# Antibody mutations against a bacterial nucleotidyltransferase

Target, a bacterial nucleotidyltransferase: MATSLDRDKEAVLRALRPYLEGTGTRLFLFGSFARGEGRQASDLDLALLSPVPLKDLMPLLREALEEAPVVRRVDLVDLAEAEPAFRERVLREGVLWAEF

Starting antibody Fv, with heavy (HC) and light (LC) chains each numbered sequentially: VH: EVQLVESGPALVKPTQTLTLTCSFSGFSLSTSPVGVSWIRQPPGKALEWLALIYIGPIIDYITYSSSLKTRLTISKDTSKSQVVLTMTNMDPVDTATYYCARDVYYGSVGGYLMDLWGRGTLVTVSS VL: QPVLTQPPSASGTPGQRVTISCSGSSSNIGLYYVSWYQQVPGTAPKLLIYGNSNRPSGVPDRFSGSKSATSASLAISGLQSEDEADYYCAAVDISSGAGYVFGGGTKLTVL

The two are predicted to dock like this:
């Protein structure tokens, strides 16, 4: 039986793929779930690293995630716009979920 | 056969706007994902990437060289199989051969790559 | 200075192995695939290596690419006179707004 995190992952991928397919964008899980410290009430912290600029697409991606059947609140970060130290930490600690 | 051909003026005066057209055949920008980059090369010098238009499933992605972005505009005309680059306020240091190239992304193995290049067009900027 | 640093020149004799380095950073080669382009004098560049180490159809297997951390390397074994050309590495660079950057190029001379 799949975990609730596994169901959330599948829902997230289904929501994002129509927008990101063919772009080479990578999706990472970070934060408490990536460290093995996630709880039922924890946010789902997600980050994108893309070889194309996502700035204008980010509002559409966030909207798609709000409409997805994900029980947790999802936080989505564009690593290209993040501070270098934060980006480096996410890439070090994060779990690769997909490459589109 | 896939081809790209650059066209535009051979001579431009300082301060003028350069308009270059990349005409291509053998592929279509309506079949995403695919793109076109512009690259220049001053005589005897290195390649310098200028701009990309990449056709995504929902939006088009446009990226410019950070040092030149205030001077560049890239656009497409899918019905004519053309991509157009404009570059404002030309200066003699902008004298170069200008290339267009097809950009593709090969998923798990490739990243972005310019798999086919035009032959280039020399643009001289002289008073 | 180019964002990606290559030696300006390299040389070898026919049959030798030559390597060309490409030094980048955590904002480009450390995050993204590397490609290599060959430019024979007087011609347009052509794709030589993509995805760090893959050869497109028609490129001899004596050309190989590799990547380690923030650097990449092109190796040419069994050097031939037709390999005399300029070689450019390239990658996406996140610090320039996810733009594409080329190395400064390496002129390879076959002696």

All structures and binding outcomes here are computed predictions, not measurements.

## HC p.Pro33Thr + p.Tyr61Val

HC Pro33 in CDR-H1 rests on target Gly22, and HC Tyr61 in CDR-H2 on target Thr23 and Val52. How do threonine and valine compare?

The mutant is expected to be a weaker binder than the starting design, which remains the incumbent, or best so far. Thr33 only grazes Gly22, Val61 trades Thr23 for Pro53, and HC Tyr105 loses its hydrogen bond to target Glu99. Valine may be too short to bridge two target loops, though either mutation could be responsible.

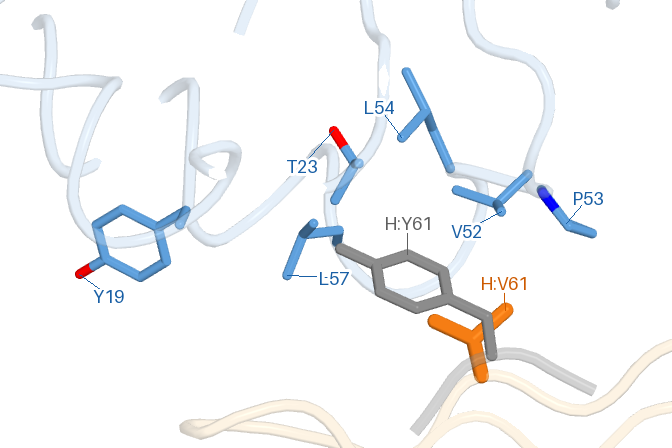
HC p.Tyr61Val near target Thr23, Val52 and Pro53, with the old side chain gray, the new one orange and target residues blue. Throughout, dashed lines are the polar contacts of just the one model drawn; the discussion ignores those that don't recur across predictions.

## LC p.Tyr32Gly

LC Tyr32 in CDR-L1 lies against target Leu49, Ser50 and Pro51 and hydrogen-bonds to the Ser50 backbone. What does glycine do here?

It is predicted to weaken binding greatly. Gly32 merely brushes target Arg26, and a new hydrogen bond from LC Ser26 to target Glu88 apparently cannot replace the ring's broad contact.

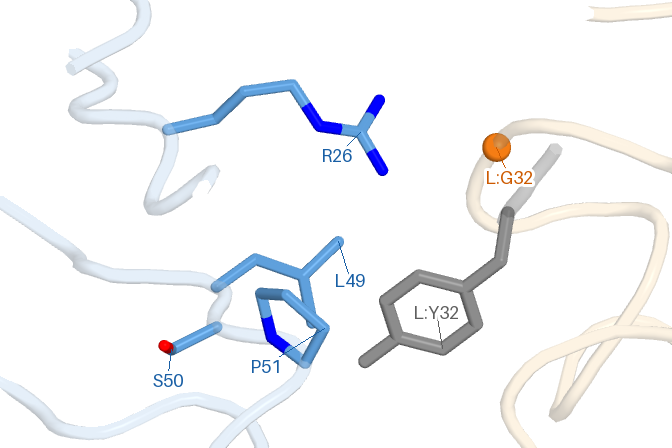
LC p.Tyr32Gly with target Arg26, Leu49, Ser50 and Pro51.

## HC p.Tyr112His

HC Tyr112 in CDR-H3 hydrogen-bonds to the target's Thr23 backbone and presses on Pro51 and Val52. How does histidine fare?

A much weaker binder is expected. His112 keeps only a faint touch on Pro51. Its smaller, more polar ring probably suits this nonpolar patch poorly.

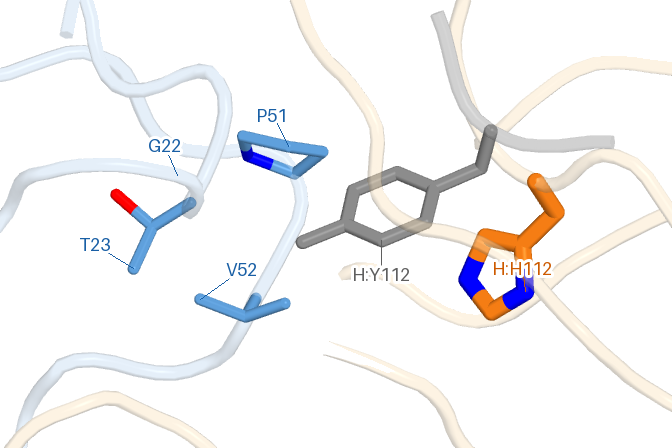
HC p.Tyr112His with target Thr23, Pro51 and Val52.

## LC p.Ile94Met

LC Ile94 in CDR-L3 meets the target's helical residues Ala80 and Arg87. What follows from a change to methionine?

The mutation is predicted to weaken binding. Met94 keeps both partners, but HC Tyr105 and Tyr112 lose their hydrogen bonds to the target. A flexible, unbranched side chain may seat the antibody differently, although the local contacts do not explain the result.

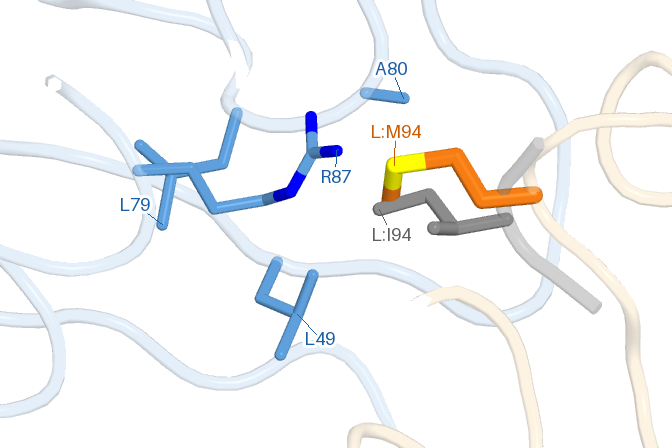
LC p.Ile94Met with target Ala80 and Arg87.

## HC p.Pro57Thr

HC Pro57 in CDR-H2 leans on Tyr19 in a target helix. What difference does threonine make?

Predicted binding is about the same, and the incumbent stays. Thr57 hydrogen-bonds to the target's Pro18 backbone instead, plausibly an even exchange.

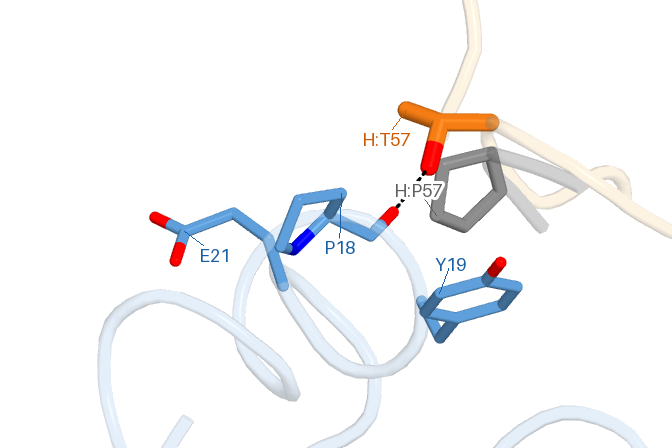
HC p.Pro57Thr with target Pro18 and Tyr19.

## HC p.Tyr61Arg + p.Tyr105Phe

HC Tyr61 spans target Thr23 and Val52, while HC Tyr105 in CDR-H3 covers target Gly24 and hydrogen-bonds to Glu99. What do arginine and phenylalanine bring?

Together they are predicted to weaken binding. Arg61 reaches target Leu57 and hydrogen-bonds to the Pro53 backbone. Phe105 lies along Gly22 to Gly24 but lacks the hydroxyl for Glu99. HC Pro57 also leaves target Tyr19, and HC Tyr112 loses its hydrogen bond, so the losses may outweigh the gains.

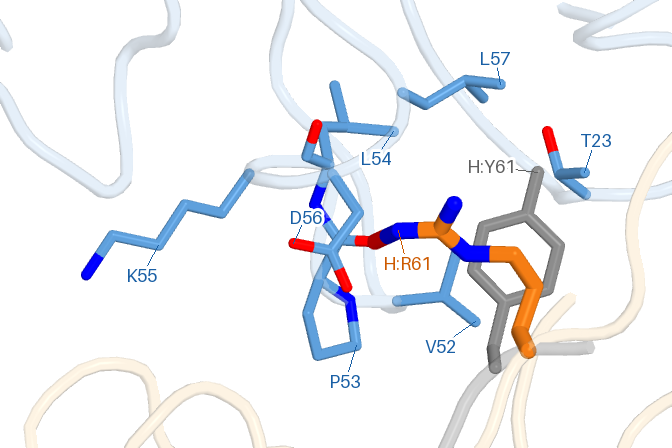
HC p.Tyr61Arg with target Thr23, Val52, Pro53 and Leu57.

## HC p.Tyr61Lys + p.Tyr105Arg

Suppose the same tyrosines, one on target Thr23 and Val52 and the other on Gly24 and Glu99, both become positively charged. What happens?

This mutant is expected to be a weaker binder. Lys61 finds no lasting partner. Arg105 touches target Gly22 and hydrogen-bonds to the Phe100 backbone rather than pairing with Glu99. Losing the rings is a likely cost, but their shares cannot be separated.

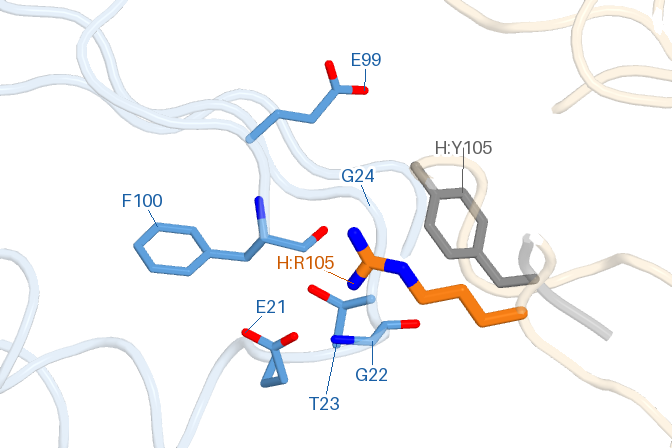
HC p.Tyr105Arg with target Gly22, Gly24, Glu99 and Phe100.

## HC p.Tyr61Arg

What if arginine alone replaces the HC Tyr61 ring on target Thr23 and Val52?

That is predicted to weaken binding. Arg61 holds only Val52, HC Pro57 leaves target Tyr19, and HC Tyr105 and Tyr112 lose their hydrogen bonds. With the valine and lysine mutants, this suggests that a rigid ring fits between the two target loops better than a short or charged side chain.

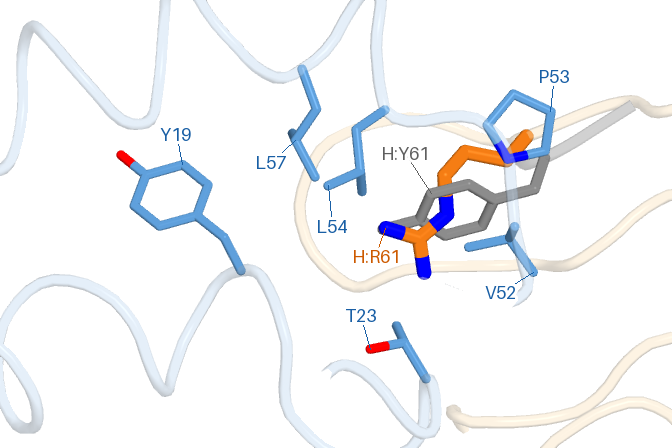
HC p.Tyr61Arg with target Tyr19, Thr23 and Val52.

## HC p.Gly56Ile + p.Tyr112Phe

HC Gly56 in CDR-H2 has no stable target contact, while HC Tyr112 touches target Pro51 and Val52 and hydrogen-bonds to the Thr23 backbone. How do isoleucine and phenylalanine perform?

The pair is predicted to strengthen binding, and this mutant becomes the incumbent. Ile56 settles on target Tyr19 as HC Pro57 leaves it. Phe112 gives up the hydrogen bond but contacts Thr23, Pro51 and Val52. HC Tyr54 gains Thr23, HC Ile58 gains Pro18, and HC Tyr61 hydrogen-bonds to the Tyr19 backbone, though HC Pro33 leaves Gly22. Better nonpolar packing is a likely reason, but neither mutation can be credited alone.

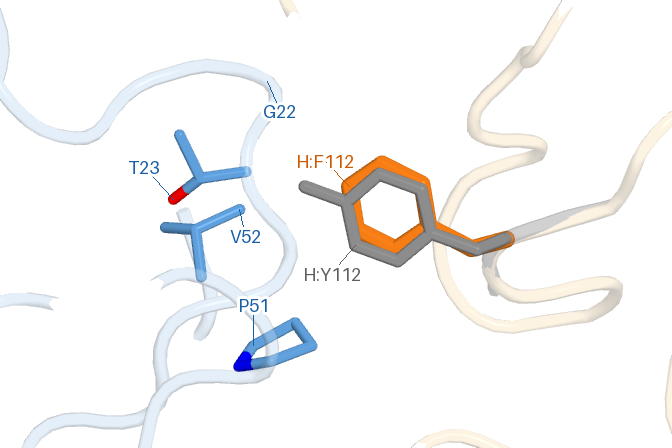
HC p.Tyr112Phe with target Thr23, Pro51 and Val52.

## LC p.Tyr100Arg

LC Tyr100 in CDR-L3 makes no persistent contact with the target. Does arginine there matter?

The mutant is expected to be a stronger binder and takes over as the incumbent, now with three mutations. Arg100 only skims target Pro51, but LC Ala98 gains Pro51 and HC Tyr61 gains Pro53, while HC Phe112 loses Val52. The benefit is probably indirect, through neighbors resettling on this target loop.

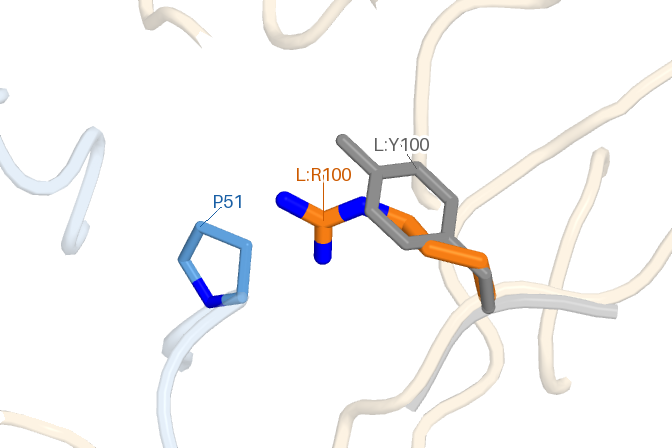
LC p.Tyr100Arg with target Pro51.

## LC p.Ala98Tyr

LC Ala98 in CDR-L3 sits against target Pro51, Val52 and Pro53. What is the effect of tyrosine?

It is predicted to weaken binding. Tyr98 reaches target Ala80 and hydrogen-bonds to Glu81 but gives up Pro51. HC Tyr54 loses target Thr23 and HC Tyr61 loses Pro53, suggesting that the bulk disturbs a close fit.

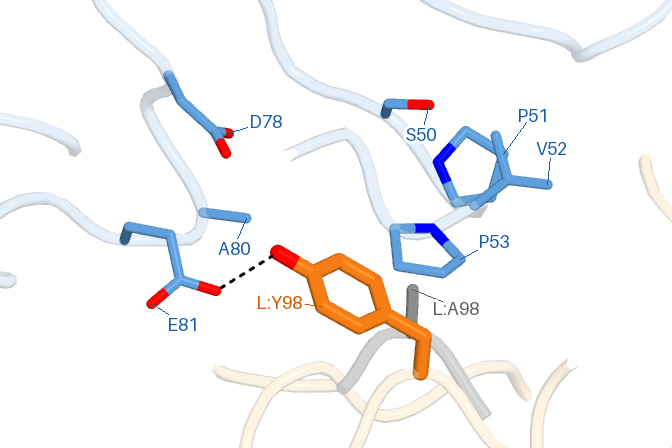
LC p.Ala98Tyr with target Pro51, Val52, Pro53, Ala80 and Glu81.

## LC p.Ser96Arg

LC Ser96 in CDR-L3 has no regular target partner. What does arginine change?

Binding is expected to stay about level, so the incumbent is kept. Arg96 finds no partner either, which probably leaves its charge with little to do.

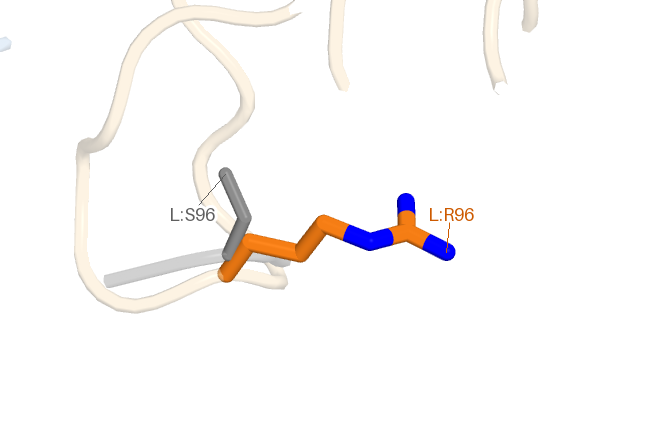
LC p.Ser96Arg, with no target residue close enough to draw.

## HC p.Tyr105Gln + p.Phe112Val

HC Tyr105 now covers target Gly22 and Gly24 and hydrogen-bonds to Glu99, and HC Phe112 rests on target Thr23 and Pro51. How do glutamine and valine compare?

The expected result is a weaker binder. Gln105 touches Thr23, Gly24 and Pro51 but makes no bond to Glu99. Val112 falls out of contact, and LC Ala98 loses Pro51. A few gains elsewhere seem not to offset the two missing rings, though either mutation could dominate.

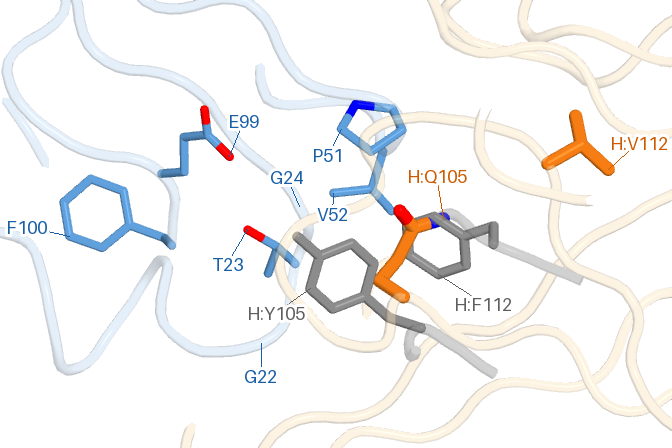
HC p.Tyr105Gln + p.Phe112Val with target Thr23, Gly24, Pro51 and Glu99.

## HC p.Val109Pro

HC Val109 in CDR-H3 forms no consistent target contact. What does proline's rigid backbone do?

Predicted binding is essentially unchanged, and the incumbent stands. Pro109 also stays clear of the target, while HC Phe112 regains target Val52. The loop appears to tolerate the constraint.

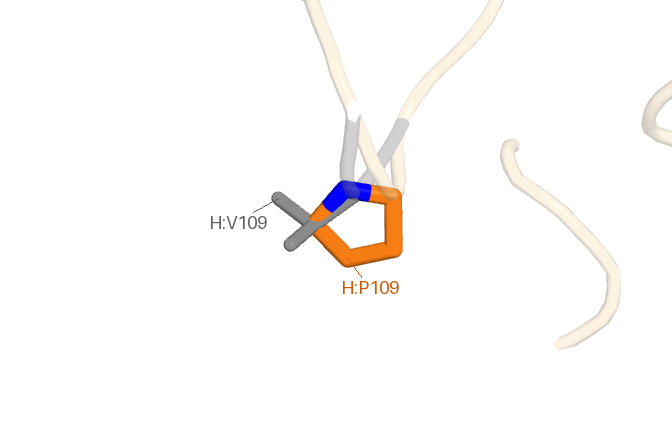
HC p.Val109Pro, with no target residue near enough to show.

## HC p.Tyr54Lys + LC p.Leu31Phe

HC Tyr54 in CDR-H2 touches target Thr23 and hydrogen-bonds to the Gly22 backbone. LC Leu31 in CDR-L1 meets target Leu49, and its own backbone hydrogen-bonds to Arg26. What comes of lysine and phenylalanine?

The combination is predicted to weaken binding sharply. Both hydrogen bonds survive and Phe31 adds target Arg87 and Leu91, but Lys54 loses Thr23 and HC Tyr105 loses Gly22. A poorly placed charge or a crowding ring could be at fault, as the contacts alone hardly explain so large a drop.

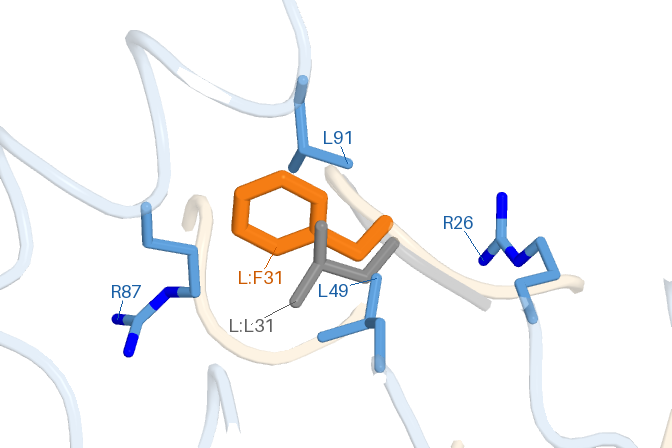
LC p.Leu31Phe with target Arg26, Leu49, Arg87 and Leu91.

## The final design

The best design carries HC p.Gly56Ile + p.Tyr112Phe and LC p.Tyr100Arg. It is expected to be a much stronger binder than the starting antibody, and its interface is modelled with confidence.

Final sequence: VH: EVQLVESGPALVKPTQTLTLTCSFSGFSLSTSPVGVSWIRQPPGKALEWLALIYIIPIIDYITYSSSLKTRLTISKDTSKSQVVLTMTNMDPVDTATYYCARDVYYGSVGGFLMDLWGRGTLVTVSS VL: QPVLTQPPSASGTPGQRVTISCSGSSSNIGLYYVSWYQQVPGTAPKLLIYGNSNRPSGVPDRFSGSKSATSASLAISGLQSEDEADYYCAAVDISSGAGRVFGGGTKLTVL

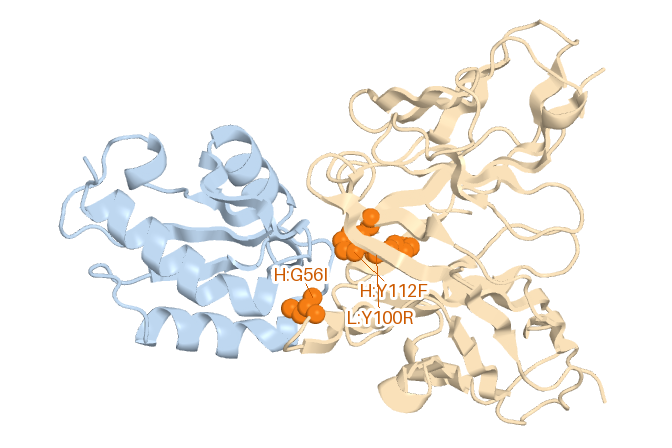
The final complex, with the target pale blue, the binder pale orange and side chains that differ from the start as orange spheres.

## What this target wants

The predictions favor aromatic rings on the target loops around Thr23 and Pro51. The clearest cases are LC Tyr32 on Ser50 and Pro51, HC Tyr61 between the loops, and HC position 112, where a large, mostly nonpolar ring seems to matter more than a hydroxyl. HC Tyr54 and Tyr105 add hydrogen bonds to target Gly22 and Glu99, though neither is mutated alone.

Aliphatic side chains complete the modelled interface: HC Ile56, Ile58 and Ile59 on target Pro18, Tyr19 and Leu57, and LC Leu31, Val92 and Ile94 on target Leu49, Pro51, Ala80 and Arg87. Small alanine is preferred to tyrosine at LC 98, and arginine to tyrosine at LC 100. HC 57, HC 109 and LC 96 each tolerate the one substitution tried.

The predictions argue against glycine at LC 32, histidine at HC 112, a positive charge at HC 61 and methionine at LC 94. They also discourage reaching for new contacts at the expense of close packing on the two target loops.